The binder covers a surface of Streptomyces flavodoxin built from helices and loops, where hydrophobic side chains lie among polar and charged ones. Every structure and outcome here comes from computation, with no laboratory assay behind it.

Target sequence: MIVLVGYASEHGSTREIAERIASRLEGAGYRVECRSLEEGDPGNPTEWDACVLGSAVHNRDWLPGARRWLERYTAELSRMPVWMFTVGMSRALGYRLRARAEEEQRRRIVEALRERIHPVEHRVFSGKVHPDHLNSVGRTLFRAMGGRYGDYRDWPVIEAWADSVADRLAASSTGRRTSPGGGGGR

Starting 68-residue minibinder, the initial running best: MKHTQLVFELGDDTALFVDMYEDENGEIRFNLDVINFKTGKTTRLRGLEPEEALKASLEEKRKARAEE

Predicted starting complex, target first:
């Protein structure tokens, strides 16, 4: 089974999440290709058996490259297993607002595409904010508003989710590894 | 065009989402979304210049605090 991990990233935070997910899937025994949807075009998703797709947020939605790729291949994606993840910054919020923001993002982001593709799951993670992500104007606004730079990624949560994807892929691929007696000569 | 999203807690029920980007001419612009999660009210401001974005962000913070 070959899995595409596709991502769209502006500052590397989402790319690193995608790479960690790919690493967990590889450790579970899958062949994985980790490709940018923003800086490249992996082509037709039918070259893979399943997709794990994610993006940072721009203007309260996925980055344009990721949205365009999903739009182009909606029919193909609707006929294969797809997992989705969104990388926002909700963990920069206090506990009560964080949960509300994550649920709003989970429900609203790429909603029309998700209704056509029917992903197995759509999960929300947070990224990081670093001074190098901002110019001097952005840093001024950030500090004036009481912002705190930091890495809000919860790697145990991300890794557990990737492991759950690997488990779900194994269950869905049982027809490819027929039991009982599944393997005459290879 | 690189984008950076920032998030700020304005009050008990209100968050501000800020997207900083460069437009076609290299000018720094901001999009602001103020969301009240209790009421569902969303205020959207688009294409703000830096001074406008700072003023609007501080004003929305003040409004959210006054409503508490």
């Amino acid at each position: 089974m070959i899995v595409l991990v596709g991502y769209a990233s502006e500052h590397g935070s989402t790319r690193e999440i995608a790479e960690r997910i790919a690493s967990r899937l590889e450790g579970a025994g899958y062949r994985v290709e980790c490709r940018s949807l923003e800086e490249g075009d992996p082509g037709n998703p039918t070259e893979w058996d399943a997709c794990v797709l994610g993006s940072a947020v721009h203007n309260r939605d996925w980055l344009p490259g990721a949205r365009r790729w999903l739009e182009r291949y909606t029919a193909e994606l609707s006929r294969m297993p797809v997992w989705m993840f969104t990388v926002g910054m909700s963990r920069a919020l206090g506990y009560r607002l964080r949960a509300r923001a994550e649920e709003e993002q989970r429900r609203r982001i790429v909603e029309a595409l998700r209704e056509r593709i029917h992903p197995v799951e759509h999960r929300v993670f947070s990224g990081k904010v670093h001074p190098d992500h901002l110019n001097s104007v952005g840093r001024t606004l950030f500090r004036a508003m009481g912002g705190r730079y930091g890495d809000y990624r919860d790697w145990p949560v991300i890794e557990a989710w990737a492991d759950s994807v690997a488990d779900r892929l194994a269950a869905s691929s049982t027809g490819r590894r027929t039991s009982p007696g599944g393997g005459g000569g290879r | 065009m690189k984008h950076t999203q920032l998030v700020f807690e304005l009050g008990d029920d209100t968050a501000l989402f800020v997207d900083m980007y460069e437009d076609e001419n290299g000018e720094i612009r901001f999009n602001l979304d103020v969301i009240n999660f209790k009421t569902g009210k969303t205020t959207r401001l688009r294409g703000l210049e830096p001074e406008e974005a700072l003023k609007a962000s501080l004003e929305e913070k003040r409004k959210a605090r006054a409503e508490e």

Q: What happens with F37M, in a binder loop, and P50G, in its helix?

A: Predicted affinity falls sharply. Binder Phe37 lay against the target's Leu97, Arg100, Ala101 and Glu104, and Pro50 against its Val137. The mutant cannot be placed reliably, so its contacts are unknown and either substitution could be responsible.

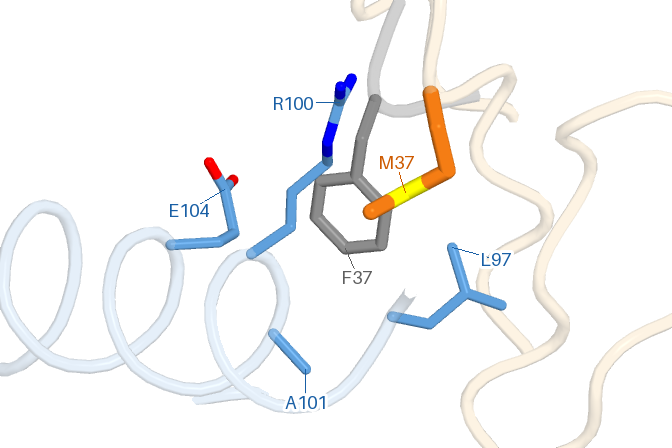
F37M near target Leu97, Arg100, Ala101 and Glu104, with the old side chain gray, the new one orange and target residues blue. In every panel, a dashed line is a polar contact in that particular model; the text goes by what most predictions agree on, which may be fewer bonds.

Q: How does the binder fare with E9K, in strand 1, and P50S?

A: The modelled interface deteriorates greatly. Binder Glu9 hydrogen-bonded to the backbone of target Gly94 and touched Leu97. The mutant docks differently, with Lys9 against target Met89, Val124, Phe125 and Ser126, while Ser50 has no stable contact. Reversing the charge near the target's arginines may contribute.

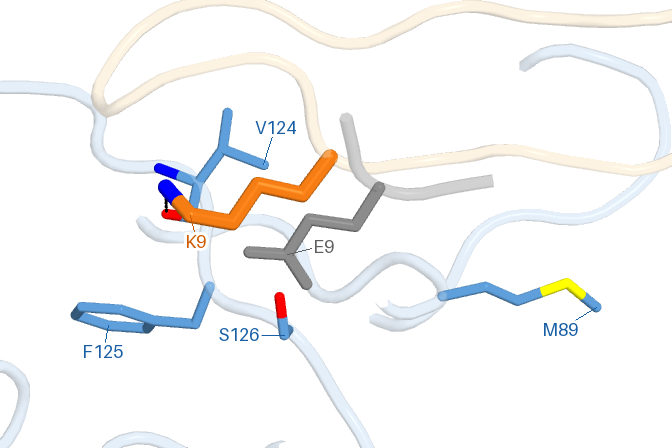
E9K with target Met89, Val124, Phe125 and Ser126, the earlier binder superimposed on the mutant's pose.

Q: What follows from H3S, in the N-terminal loop, and Q5E, in strand 1?

A: Predicted affinity rises, and both substitutions enter the running best. Binder Ser3 keeps the histidine's hydrogen bonds to target Glu10, His11 and His58. Glu5 still touches target Val57 and adds a hydrogen bond to the Met89 backbone, which a carboxylate is well suited to accept. Binder Asp19 also gains a bond to target His58.

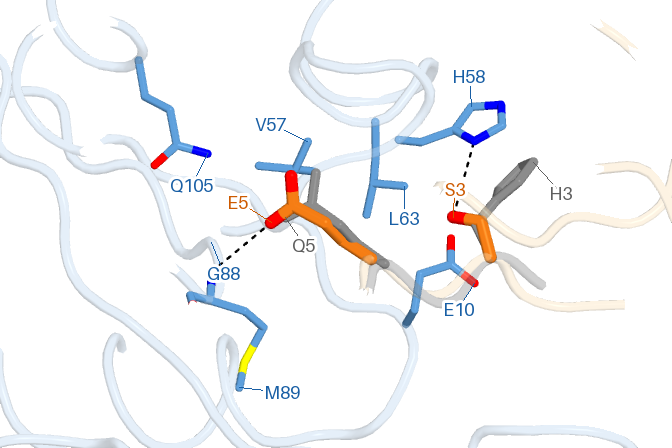
H3S and Q5E among target Glu10, Val57, His58 and Met89.

Q: What is the effect of M20R, in strand 2, with L58Y, in the helix?

A: The calculation disfavors this mutant. Binder Arg20 keeps methionine's contact with target Leu134 and adds a hydrogen bond to the His133 backbone. Tyr58, like the leucine before it, touches target Met145, and also bonds to the Ala144 backbone. These added contacts leave the decline unexplained.

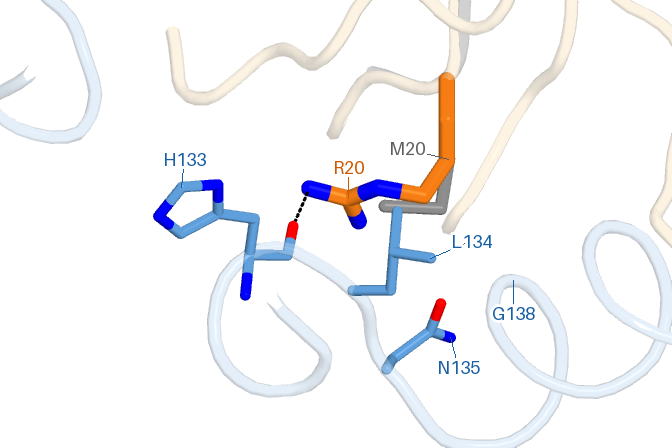
M20R beside target His133, Leu134 and Asn135.

Q: What comes of pairing the reversal E5Q with Y21T, in strand 2?

A: Predicted affinity decreases. Binder Gln5 stays on target Val57 but loses the Met89 backbone bond, and the small Thr21 hardly reaches target His58, where tyrosine rested. Binder Asp19 and Arg46 lose their bonds to target His58 and Asn59, respectively. This fits a preference for glutamate, though the missing ring could matter as much.

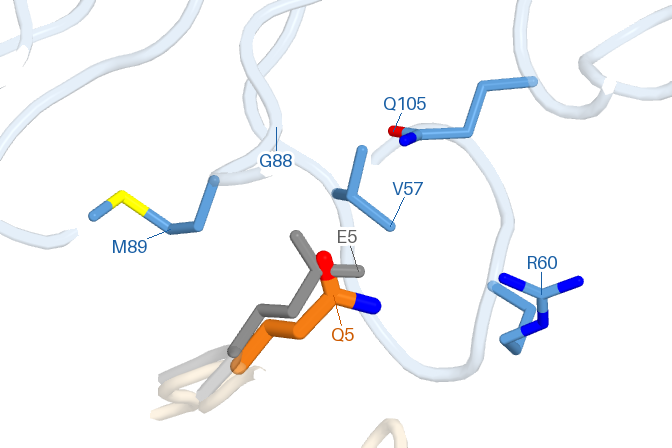
E5Q near target Val57, Arg60 and Met89.

Q: How do L6Y, in strand 1, and L58M affect the interface?

A: The modelled interface deteriorates markedly. Binder Tyr6 retains leucine's contacts with target Leu134 and Phe142 and adds Val129, but Met58 only grazes target Met145. Binder Glu5 loses its bond to target Met89, and Phe8 leaves target Leu141. A hydroxyl may sit poorly among these nonpolar neighbors, although its effect is not isolated.

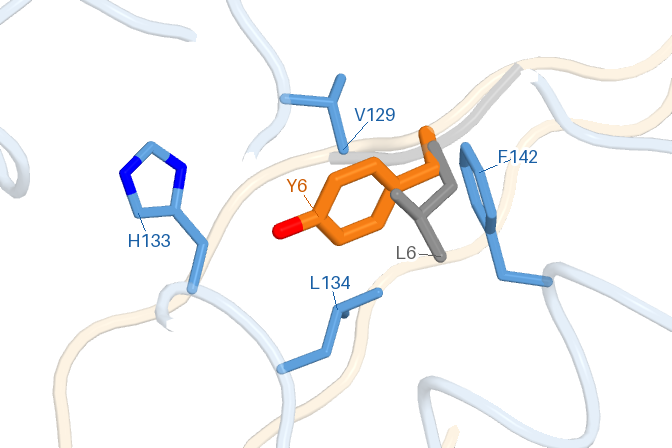
L6Y among target Val129, Leu134 and Phe142.

Q: What happens when S3N accompanies L6D?

A: Predicted affinity falls steeply. Binder Asn3 keeps serine's bonds to target Glu10 and His58 but not His11. Asp6 touches target Phe142 and loses Leu134, while binder Thr4 loses its bonds to target His11 and His133. Placing a charge on a hydrophobic patch is a likely cost.

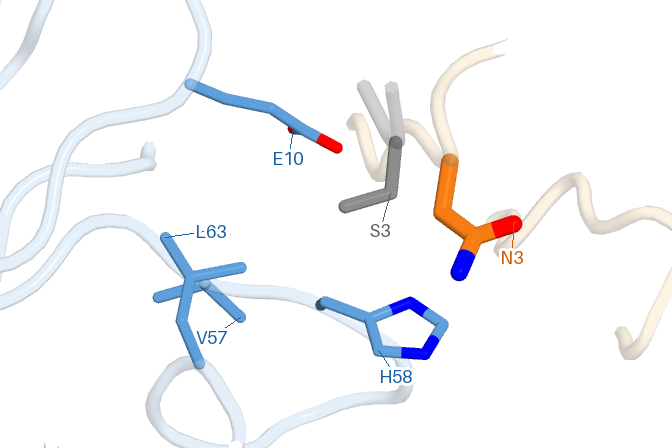
S3N near target Glu10, Val57 and His58.

Q: What do F17Y and M20Q, both in strand 2, do?

A: The modelled interface improves, and the pair joins the running best. Binder Tyr17 rests on target Arg60 as phenylalanine did. Gln20 keeps the contact with target Leu134 and adds hydrogen bonds to the His133 and Asn135 backbone, plausibly because its amide can both donate and accept. Binder Asp12 gains a bond to target Arg96, while Glu5 loses its Met89 bond. Neither substitution can be credited alone.

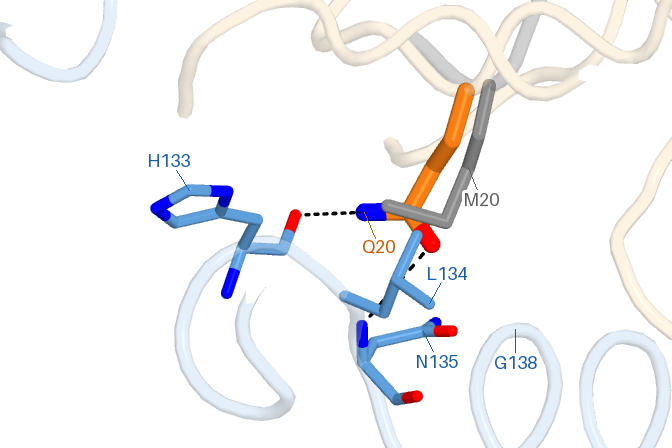
M20Q beside target His133, Leu134 and Asn135.

Q: How does a mutant with F8Y, in strand 1, and F30L, in strand 3, compare?

A: It is strongly disfavored by the calculation. Binder Phe8 nestled among target Leu141, Phe142, Met145 and Gly147; Tyr8 keeps only Phe142 and Met145. Leu30 gives up phenylalanine's contact with target Gly138 and merely brushes Val137 and Leu141. Binder Gln20 also loses its backbone bonds, suggesting a looser fit along this part of the target.

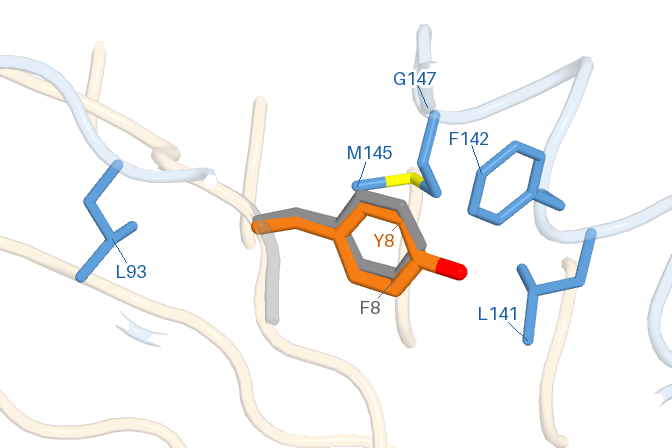
F8Y with target Leu141, Phe142, Met145 and Gly147.

Q: What about F8I together with P50H?

A: There is a large decrease in predicted affinity. Binder Ile8 touches target Phe142 and Met145 but misses Leu141 and Gly147, perhaps because a short, branched chain lacks a ring's reach. His50 meets target Val137 as proline did. Binder Thr4 loses its bonds to target His11 and His133, and Gln20 its bond to His133.

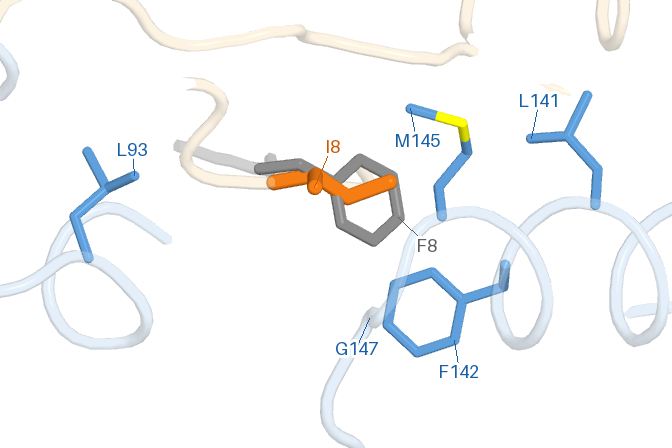
F8I with target Leu141, Phe142, Met145 and Gly147.

Q: What results from A53R and S57G, both in the binder's helix?

A: Predicted affinity decreases substantially. Binder Ala53 skimmed target Leu141, and Ser57 sat against Leu141 and Met145; neither replacement holds a lasting contact. Binder Glu5 also loses a salt bridge with target Arg60. Glycine may loosen the helix, and arginine may be a poor match for this nonpolar surface.

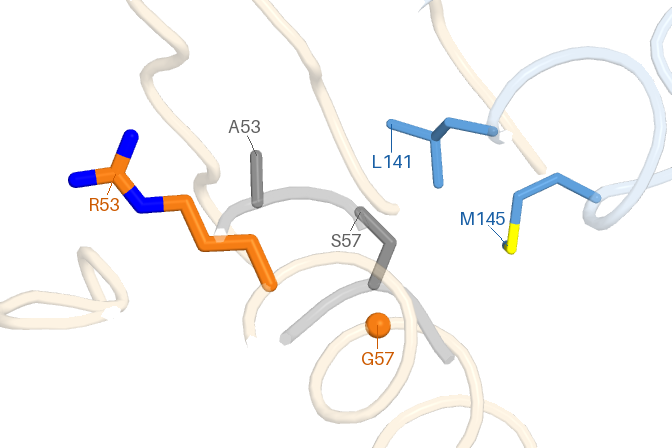
A53R and S57G opposite target Leu141 and Met145.

Q: How does F8Y fare when its partner is L6F?

A: Predicted affinity is essentially unchanged, so the running best stays. Binder Phe6 keeps leucine's contacts with target Val129 and Phe142, drops Leu134, and reaches Met89, Ala92 and Tyr152. Tyr8 here preserves all of phenylalanine's contacts. Both positions can evidently hold these rings, at least together, so the earlier loss with F8Y may reflect F30L or that pairing.

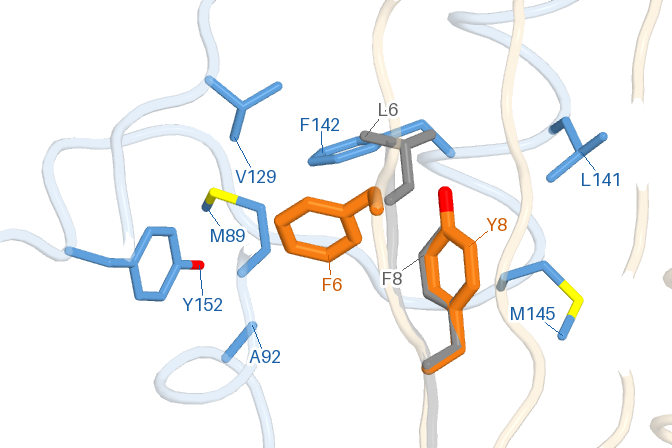
L6F and F8Y among target Met89, Ala92, Val129, Leu141, Phe142, Met145 and Tyr152.

Q: What is the result of Q20K with I28S, in strand 3?

A: The modelled interface deteriorates. Binder Lys20 touches target Asn135 but lacks glutamine's backbone bonds and its Leu134 contact. Ser28 hydrogen-bonds to target Asn135, which isoleucine scarcely reached, while binder Asp19 parts from target His58. Lysine can only donate hydrogen bonds, which may make it a poor stand-in for the amide.

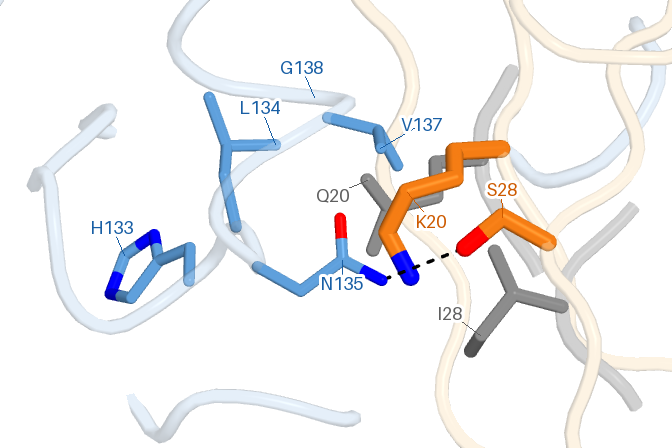
Q20K and I28S near target His133, Leu134 and Asn135.

Q: What happens with the reversal Q20M alongside P50Q?

A: Predicted affinity falls far, and the binder shifts on the target. Binder Met20 lies on target Val137, without glutamine's backbone bonds, and Gln50 leaves Val137 and only grazes Arg96. Methionine suited the original pose in earlier designs, so losing proline may contribute to the shift.

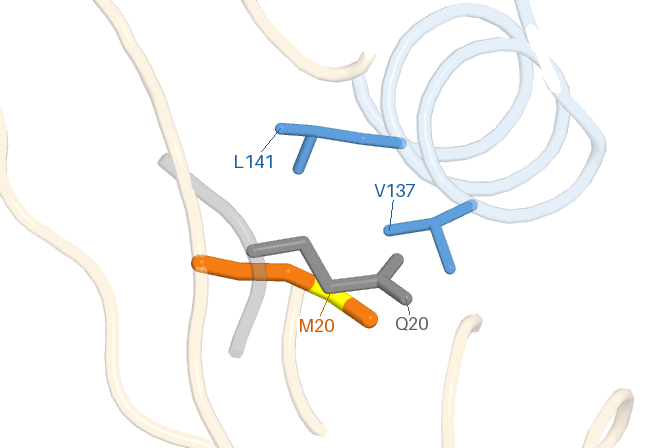
Q20M with target Val137 and Leu141, the earlier binder superimposed on the mutant's pose.

Q: How does T4Y, in strand 1, combine with F30L?

A: The calculation heavily disfavors the pair. Binder Thr4 hydrogen-bonded to target His11 and the His133 backbone; Tyr4 makes neither bond and lies against Leu134 and Gly138. Leu30 trades target Gly138 for Val137. The ring probably carries its hydroxyl too far out to replace threonine's, though F30L may share the blame.

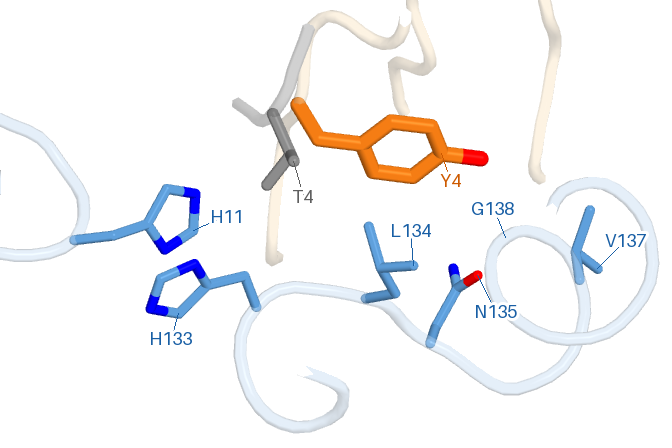
T4Y among target His11, His133, Leu134 and Gly138.

The overall best carries H3S, Q5E, F17Y and M20Q. Its interface is confidently modelled, and its predicted affinity exceeds that of the start.

Final sequence: MKSTELVFELGDDTALYVDQYEDENGEIRFNLDVINFKTGKTTRLRGLEPEEALKASLEEKRKARAEE

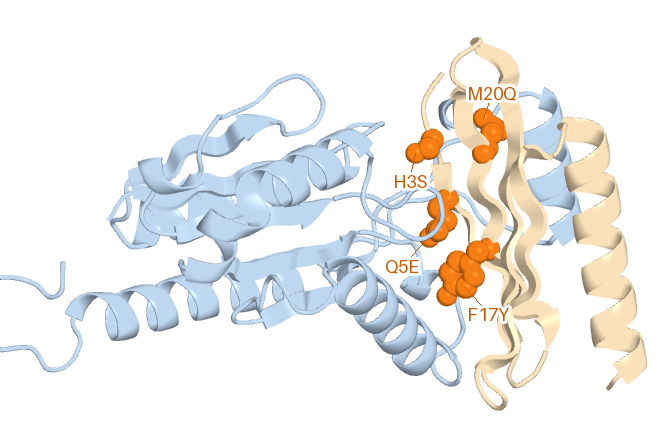
The whole final complex, with the target pale blue, the binder pale orange and side chains that differ from the start as orange spheres.

Since substitutions came in pairs, single-position preferences are inferences. The predictions favor nonpolar cover for the target's Val129, Leu134, Leu141, Phe142 and Met145: leucine at binder position 6 and phenylalanine at 8, with Phe6 plus Tyr8 about equal. They also favor keeping binder Phe30 on target Gly138, Phe37 on the Leu97 helix, Pro50 on Val137, and Ser57 against Leu141 and Met145.

Around that core, they favor polar groups of suitable reach: binder Ser3 and Thr4 by target His11, Gln20 at the His133 and Asn135 backbone, and Glu5 paired with Arg60. Binder Tyr17 and Tyr21 lay their rings on target Arg60 and His58.

The calculations argue against mutants with aspartate or tyrosine at binder position 6, isoleucine at 8, a bulky ring at 4, a positive charge at 9 or 20, leucine at 30, glycine at 57, or a replacement for Pro50. Extra contacts alone do not ensure higher predicted affinity.